# A nanobody against a winged helix-turn-helix regulator

The surface this nanobody covers is mostly helical, with acidic side chains beside a patch of leucines. It belongs to the target, a winged helix-turn-helix transcriptional regulator from Sphingomonadales.

Target sequence: MKPTDLAELKVNATRMAGRLRLMSHPERLLMLCRMDEGEVSVTELVGLTGLSQSAVSQHLALLRDEGVVSIRGEAQTRFYSLSDPIVRGTIHALCDLCEQHCV

Starting binder sequence: QVQLVESGGGLVQAGGSLRLSCAASGSTSGLGRMGWYRQAPGKQREVVATSRINGYTNYADSVKGRFTISRDNDKNTVDLQMNNLKPEDTADYYCRALQFLPGGEIRFYWGQGTQVTVSS

This is the structural model for those sequences.
Amino acid sequence: MKPTDLAELKVNATRMAGRLRLMSHPERLLMLCRMDEGEVSVTELVGLTGLSQSAVSQHLALLRDEGVVSIRGEAQTRFYSLSDPIVRGTIHALCDLCEQHCV
Amino acid sequence: QVQLVESGGGLVQAGGSLRLSCAASGSTSGLGRMGWYRQAPGKQREVVATSRINGYTNYADSVKGRFTISRDNDKNTVDLQMNNLKPEDTADYYCRALQFLPGGEIRFYWGQGTQVTVSS
Repeated sequence: MKPTDLAELKVNATRMAGRLRLMSHPERLLMLCRMDEGEVSVTELVGLTGLSQSAVSQHLALLRDEGVVSIRGEAQTRFYSLSDPIVRGTIHALCDLCEQHCV
Repeated sequence: QVQLVESGGGLVQAGGSLRLSCAASGSTSGLGRMGWYRQAPGKQREVVATSRINGYTNYADSVKGRFTISRDNDKNTVDLQMNNLKPEDTADYYCRALQFLPGGEIRFYWGQGTQVTVSS
């Protein structure tokens, strides 16, 4: 492994670790898995997680501020979707593994 | 909770076509992606095609351009149109679905499978 490869690996590892920390909360991970299926409203995420609307909104705000999710408005409803390719790819891999190994 | 029932398998000559259908029944609220998997004798089960709720689809490289997945979210059905079939497409084909349940549970289902045999 060349020295430049090692330096590049360390930068990538730091970036990946940051994304993994964003996904490390159980309820946030659940919301991300749902958003991988398509757009979702706050109301639906409240029902899915059992959290309060304010708690869901706080998690979504964190994800939005980090560039992980995007918002689209339609009438009086806001829809959230995944916008970060690293998180989307990680969620795909996790869902595939769960499909094979989870109960 | 959810049952998946496949249909449409059978024997077909190389170059021919088949259409597989899968219907989900039972407590289908929260159903997410649906897809088709296959397993040839002595091989591991592999993904063929998947369709998400929003219509996004993925295909295995070996079937791109020959197979088309389609989904009806209102009927909870997913179909696989298989064209230009080859002997190497011979396998048991399985429907699979993911379900999001309240309280953070994610559940997965398999159908019983339908056999596709492609003769040369």

Every verdict on binding is a prediction from a modeled interface, with structures and outcomes computed rather than measured. Each candidate makes one or more swaps in the binder and is compared with the template, the best design so far.

## CDR3 and CDR1

Does G104L hurt binding? No, predicted binding is essentially unchanged, and the template stays. In CDR3, both glycine and leucine make a backbone hydrogen bond with the target's Leu48, and leucine adds packing against Leu30 and Thr49. Elsewhere, the binder's Arg33 gains contact with target Cys95, but its Arg52 stops packing against target Asp36 and its Arg96 loses a salt bridge to target Glu99. The gains and losses may cancel.

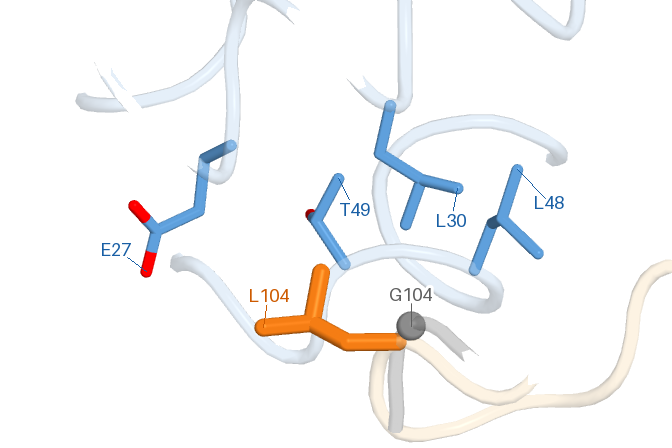
G104L beside target Leu30, Leu48 and Thr49, with the old side chain gray, the new one orange and the target's residues blue. Throughout, dashed lines are the polar contacts of just the one model drawn; only those that persist from model to model count as bonds in the text.

How does F108Y change affinity for the target? It probably leaves predicted affinity unchanged, so phenylalanine stays. Either ring at this CDR3 position rests against the target's Glu99, and the added hydroxyl finds no new partner.

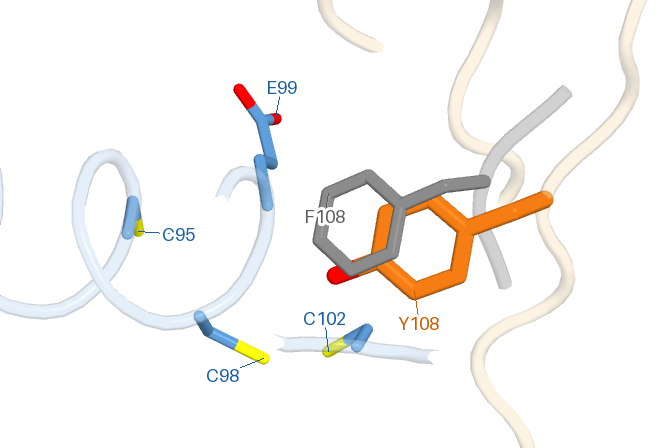
F108Y with target Cys95, Cys98, Glu99 and Cys102.

Can G32Y be regarded as beneficial for engaging the target? No, it is predicted to be detrimental and is dropped. Gly32 in CDR1 only grazes the target's Glu37, and with tyrosine the binder cannot be placed reliably. The loop may need glycine's small size or its flexible backbone.

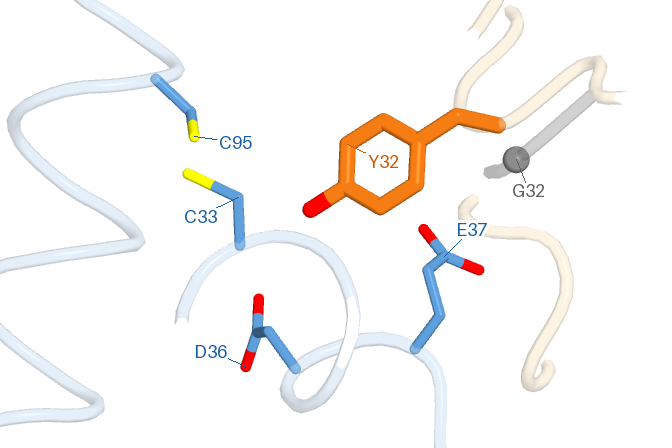
G32Y with target Cys33, Asp36, Glu37 and Cys95.

True or false: with L98M/G103I, the binder no longer binds as well as the template? False; it is predicted to bind better and becomes the template. Both swaps lie in CDR3. Position 98 stays marginal, brushing the target's Glu99 as leucine and Glu37 as methionine. The binder's Ile103 keeps glycine's backbone hydrogen bond with target Leu48 and adds another with Gly47. Branched isoleucine may steady the loop for this pairing, although neither swap can be credited alone.

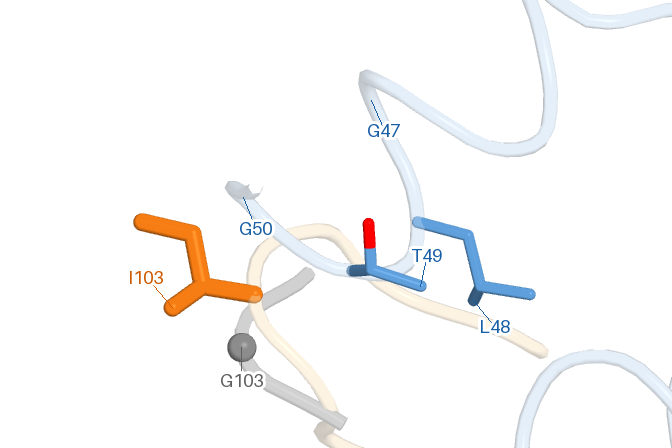
G103I with target Gly47, Leu48, Thr49 and Gly50.

## Around the target's Asp36 and Glu37

Does R33N/R52K hurt binding? No, modeled binding is about the same, and both arginines stay. In CDR1, Asn33 keeps the backbone hydrogen bond to the target's Glu37 but gives up arginine's salt bridges with Asp36 and Glu37. In CDR2, Lys52 loses hydrogen bonds to the target's His92 and the Asp36 backbone, while keeping the Asp36 salt bridge and adding one to Glu37. Lysine may make up for the charge pairing lost in CDR1.

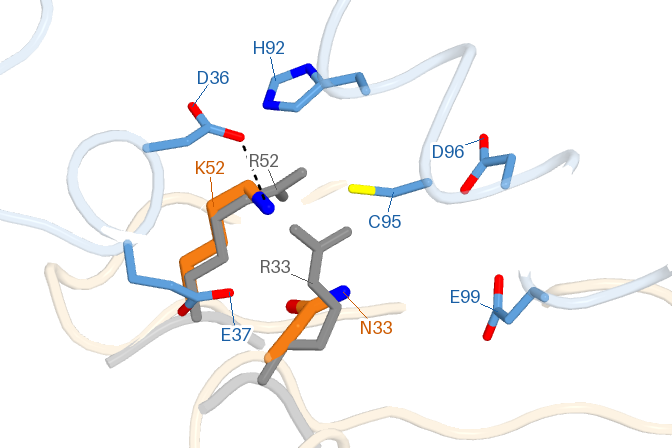
R33N/R52K with target Asp36, Glu37, His92 and nearby residues.

How does I53G change affinity? Computed affinity hardly moves, and the template stands. Ile53 in CDR2 lies against the target's Glu37 and also makes a backbone hydrogen bond to it. Glycine keeps only that bond, which suggests that isoleucine's nonpolar side chain contributes little beside this acid.

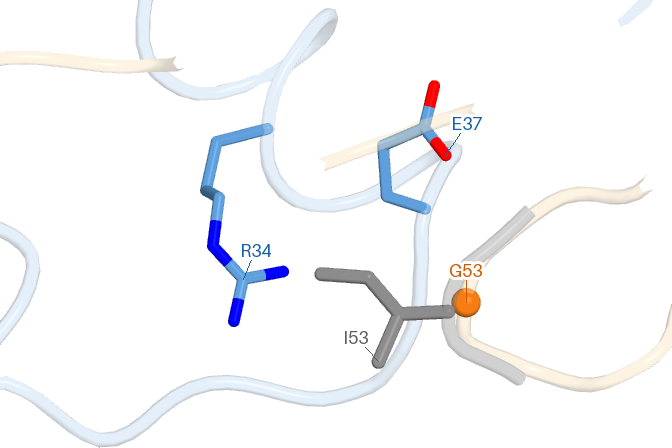
I53G with target Arg34 and Glu37.

Can F100M be counted as beneficial? No, it weakens predicted binding and is set aside. Phe100 in CDR3 nestles among the target's Cys33, Arg34, Glu37 and Leu48, whereas the methionine candidate has no dependable modeled position. A flexible chain may fill this site less well than a flat, rigid ring.

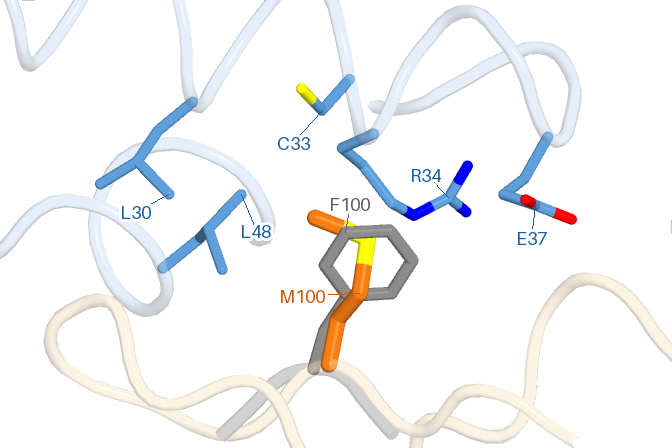
F100M with target Leu30, Cys33, Arg34, Glu37 and Leu48.

True or false: with N54Y, the binder holds the target less well than the template does? True, predicted binding falls, so asparagine stays. Asn54 in CDR2 touches the target's Glu37 and Gly38, and its backbone hydrogen-bonds to that of Glu37. Tyrosine retains only the Gly38 contact, and the binder's neighboring Ile53 loses its own backbone bond to target Glu37. The bulky ring seems to push the loop out of register.

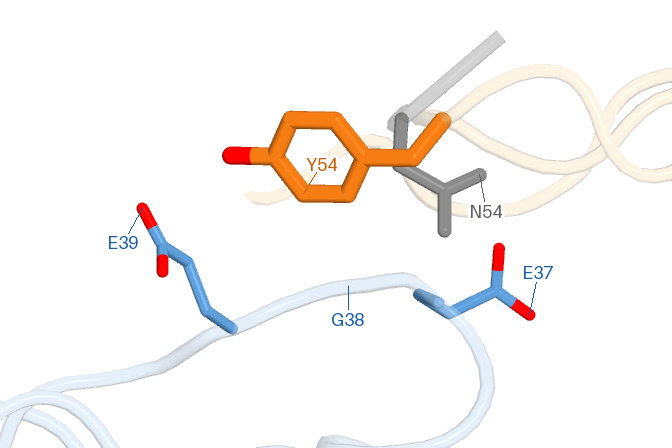
N54Y with target Glu37, Gly38 and Glu39.

Does R52N hurt binding? No, it is predicted to help, and this candidate becomes the template. The binder's Asn52 still hydrogen-bonds to the backbone of target Asp36 and lies against Glu37, but arginine's Asp36 salt bridge and His92 contacts are gone.

Nearby, the binder's Arg33, Thr50 and Tyr56 gain contacts with the target's Cys95, Glu99 and Asp96, respectively. Arg33 also gives up its salt bridge to target Glu37, and the binder's Asn54 and Arg96 lose some packing. The shorter side chain may let its neighbors settle against the target helix bearing Asp96, outweighing these losses.

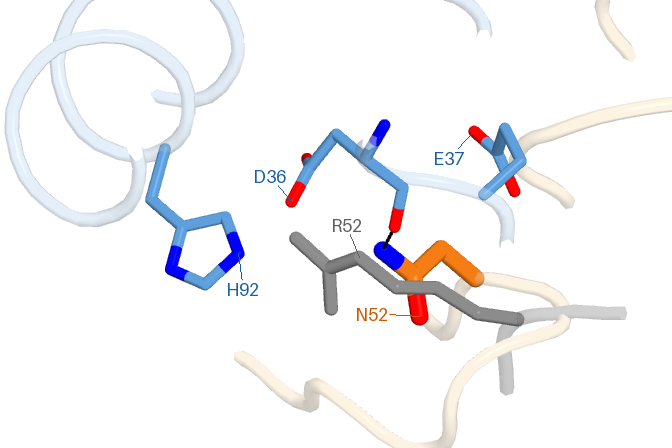
R52N with target Asp36, Glu37 and His92.

How does F100W change affinity for the target? It lowers predicted affinity sharply and is discarded. The binder's Phe100 now contacts target Leu30 as well as Cys33, Arg34, Glu37 and Leu48, while tryptophan yields no trustworthy complex. Since methionine also fares worse, the site appears to suit phenylalanine's particular size and shape.

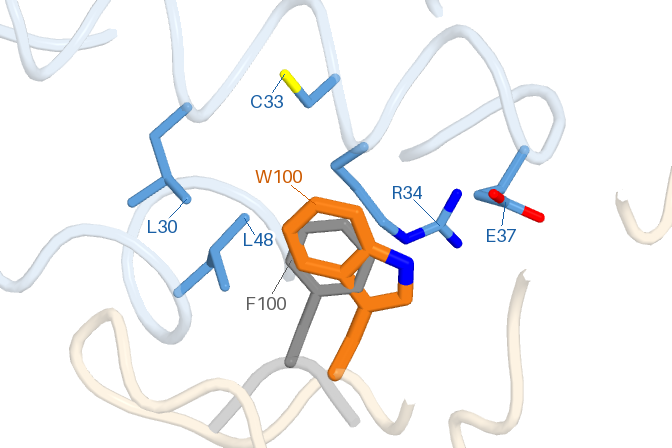
F100W with target Leu30, Cys33, Arg34, Glu37 and Leu48.

Can N52Y/I53R be regarded as beneficial? No, the pair is predicted to be detrimental, and the template stays. In CDR2, Tyr52 trades asparagine's hydrogen bond to the target's Asp36 backbone for one to His92. The binder's Arg53 keeps isoleucine's contacts with target Glu37 but comes near the like charge of target Arg34.

Meanwhile, the binder's Arg33 switches its salt bridging from target Asp96 and Glu99 to Glu37. Target Glu99 also loses packing from the binder's Thr50, though it gains a hydrogen bond from framework Tyr37. This candidate alone cannot show which swap is responsible.

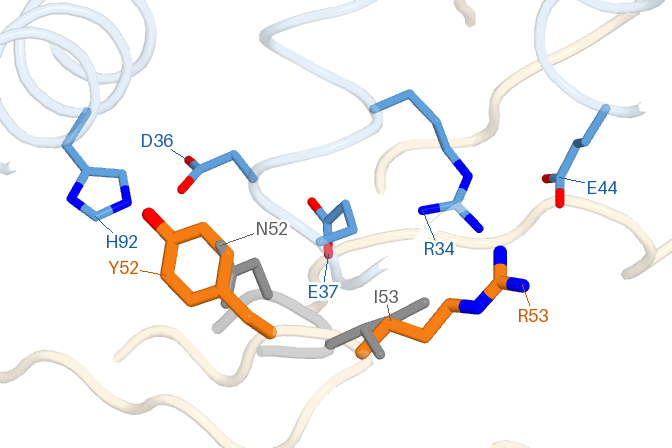
N52Y/I53R with target Arg34, Asp36, Glu37 and His92.

## The target's His92 to Glu99 stretch and its surroundings

True or false: with R33Y, the binder no longer binds as well as the template? True, it is predicted to bind far less well, and arginine stays. In the template, Arg33 of CDR1 links separate parts of the target through a backbone hydrogen bond to Glu37, packing against Cys95 and salt bridges with Asp96 and Glu99. The tyrosine candidate cannot be positioned with confidence, plausibly because a neutral ring cannot replace that charge pairing.

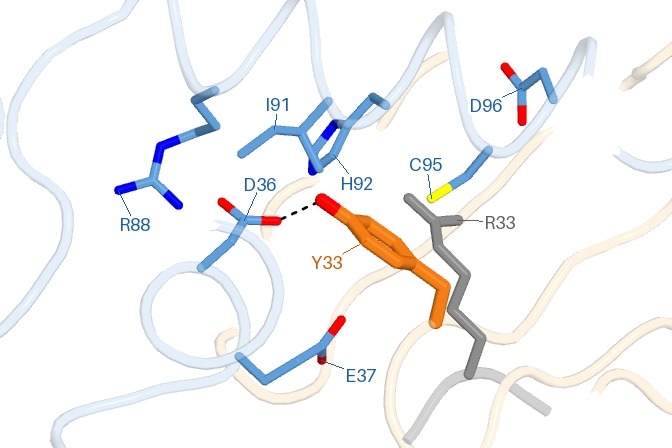
R33Y with target Glu37, His92, Cys95, Asp96 and nearby residues.

Does N58R hurt binding? Yes, it badly hurts predicted binding and is dropped. Asn58 in CDR2 sits against the target's Asp96, so a positive charge might look attractive, yet no reliable arrangement emerges with arginine. The longer side chain may simply lack room.

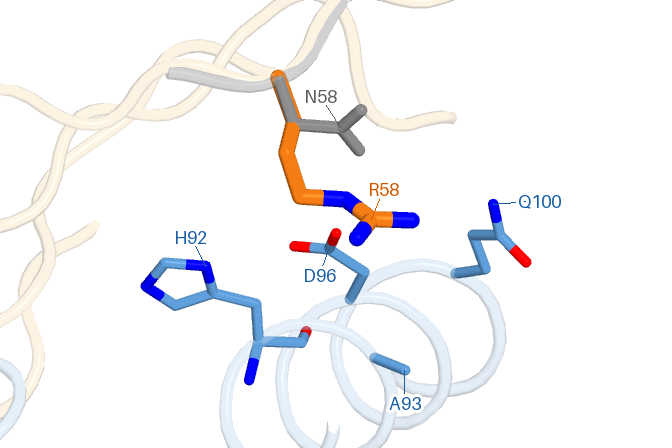
N58R laid onto the template's pose, with target His92, Ala93, Asp96 and Gln100.

How does N52H change affinity? It is expected to lower it greatly, so asparagine remains. The binder's His52 keeps the hydrogen bond to the target's Asp36 backbone and the Glu37 contact, and even adds packing against Asp36. However, the binder's Arg33 leaves target Cys95 and Glu99 to pair with Glu37, and its Thr50 stops packing against target Glu99. Similar shifts accompany N52Y/I53R, suggesting that position 52 matters largely through how its neighbors sit.

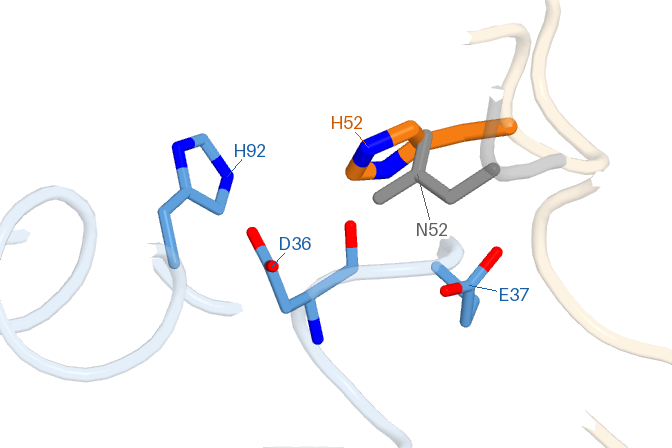
N52H with target Asp36, Glu37 and His92.

Can Y56F be considered beneficial for engaging the target? No, it is predicted to be highly detrimental and is not kept. Tyr56 in CDR2 leans on the target's His92 and Asp96 and hydrogen-bonds to Asp96. Phenylalanine lacks only the hydroxyl, yet leaves the binder's placement uncertain, which points to that hydrogen bond as an important anchor.

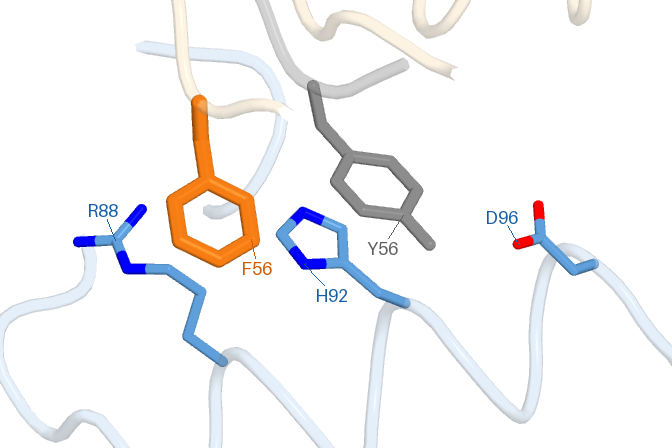
Y56F with target Arg88, His92 and Asp96.

## The CDR3 turn and the CDR2 face

True or false: with P102T, the binder falls short of the template? True, its modeled binding is much weaker, and proline stays. Pro102 in CDR3 only skims the target's Gly47 and Leu48, and threonine gives no convincing complex, so direct contacts do not explain the loss. Proline's restricted backbone may shape the turn that lets binder residues 103 and 104 bond with the target's backbone.

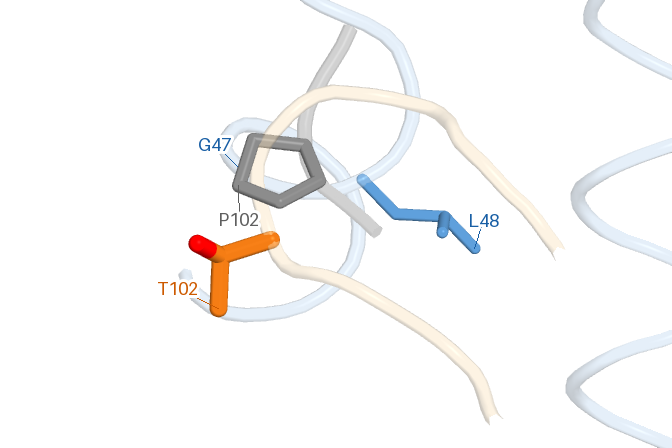
P102T with target Gly47 and Leu48.

Does T50R hurt binding? Yes, predicted binding drops steeply, and the template is retained. Thr50 in CDR2 hydrogen-bonds to and rests against the target's Glu99, whereas arginine forms a salt bridge with Asp96 instead. The binder's Tyr56 loses its hold on that aspartate, and its Arg33 leaves target Cys95. New polar contacts from the binder's Arg33, Tyr37 and Arg96 apparently fail to compensate. As with Y56F, losing the tyrosine's hydrogen bond may be costly.

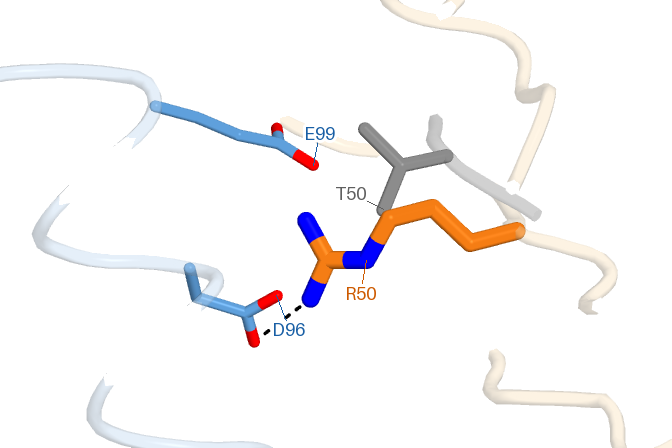
T50R with target Asp96 and Glu99.

How does I53R alone change affinity for the target? It raises predicted affinity greatly, and the candidate becomes the template. Like isoleucine, the binder's Arg53 lies against target Glu37 and makes a backbone hydrogen bond to it, so the contacts do not explain the gain. A positive charge may complement this acidic surface even without a salt bridge, something neither isoleucine nor glycine offers. The result also suggests that the loss with N52Y/I53R comes from the tyrosine or from the combination.

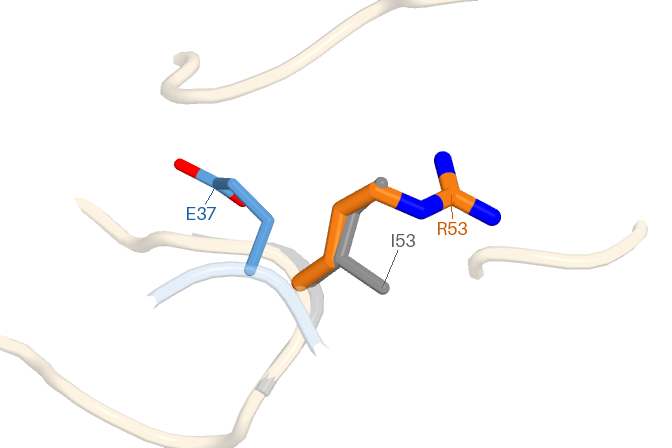
I53R with target Glu37.

Can N54R/F100Q be regarded as beneficial? No, the pair is predicted to be severely detrimental and is discarded. In the template, Asn54 of CDR2 touches the target's Glu37, and Phe100 of CDR3 fills the site lined by target Leu30 and Leu48. The candidate has no reliable placement. Polar glutamine seems a poor substitute for the ring, but both positions fare badly with other swaps, so the blame cannot be divided.

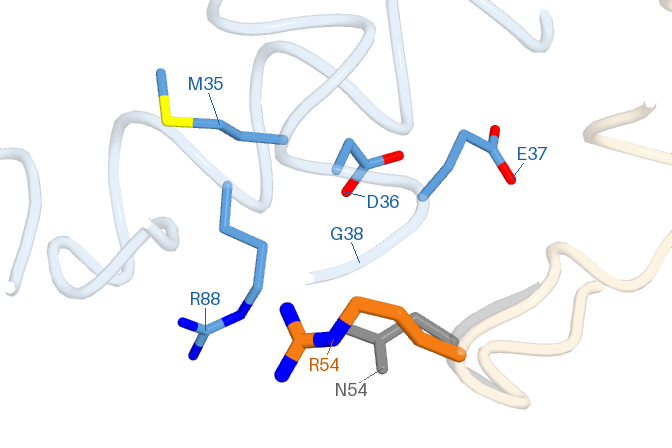
N54R with target Met35, Asp36, Glu37, Gly38 and Arg88.

## The whole interface

The best design overall carries R52N/I53R/L98M/G103I. It is predicted to bind far better than the starting nanobody, and its interface is modeled with confidence.

Final binder sequence: QVQLVESGGGLVQAGGSLRLSCAASGSTSGLGRMGWYRQAPGKQREVVATSNRNGYTNYADSVKGRFTISRDNDKNTVDLQMNNLKPEDTADYYCRAMQFLPIGEIRFYWGQGTQVTVSS

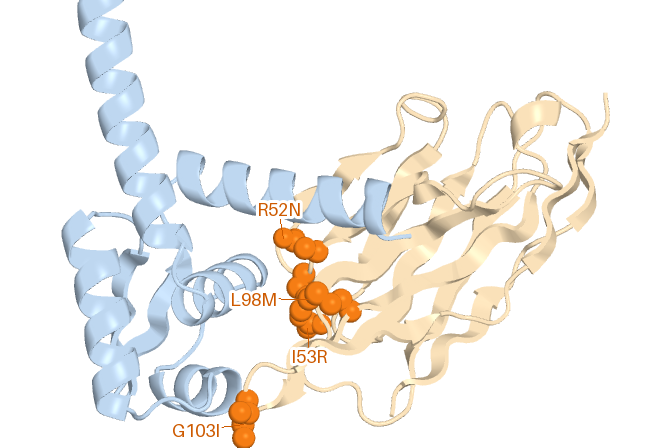
The whole final complex, with the target pale blue, the binder pale orange and the side chains that differ from the start as orange spheres.

Against the target's Asp36 and Glu37, the predictions favor a compact, polar asparagine at binder position 52, a positive arginine at 53 and the original asparagine at 54. Facing the target's Asp96 and Glu99, they favor the binder's charged Arg33, the hydroxyls of Thr50 and Tyr56, and the short Asn58. In CDR3, they favor a phenylalanine ring at 100, proline at 102, and backbone pairing of positions 103 and 104 with the target's Gly47 and Leu48 segment, with Ile103 and Met98 supported only as a pair.

Leucine at binder position 104 and tyrosine at 108 are tolerated without predicted gain. The predictions disfavor rings at binder positions 32, 33, 52 and 54, and replacing Phe100 with a larger or more flexible side chain. They also disfavor arginine at 50 or 58: even on this acidic surface, added positive charge appears to help only where it leaves the existing hydrogen bonds and packing intact.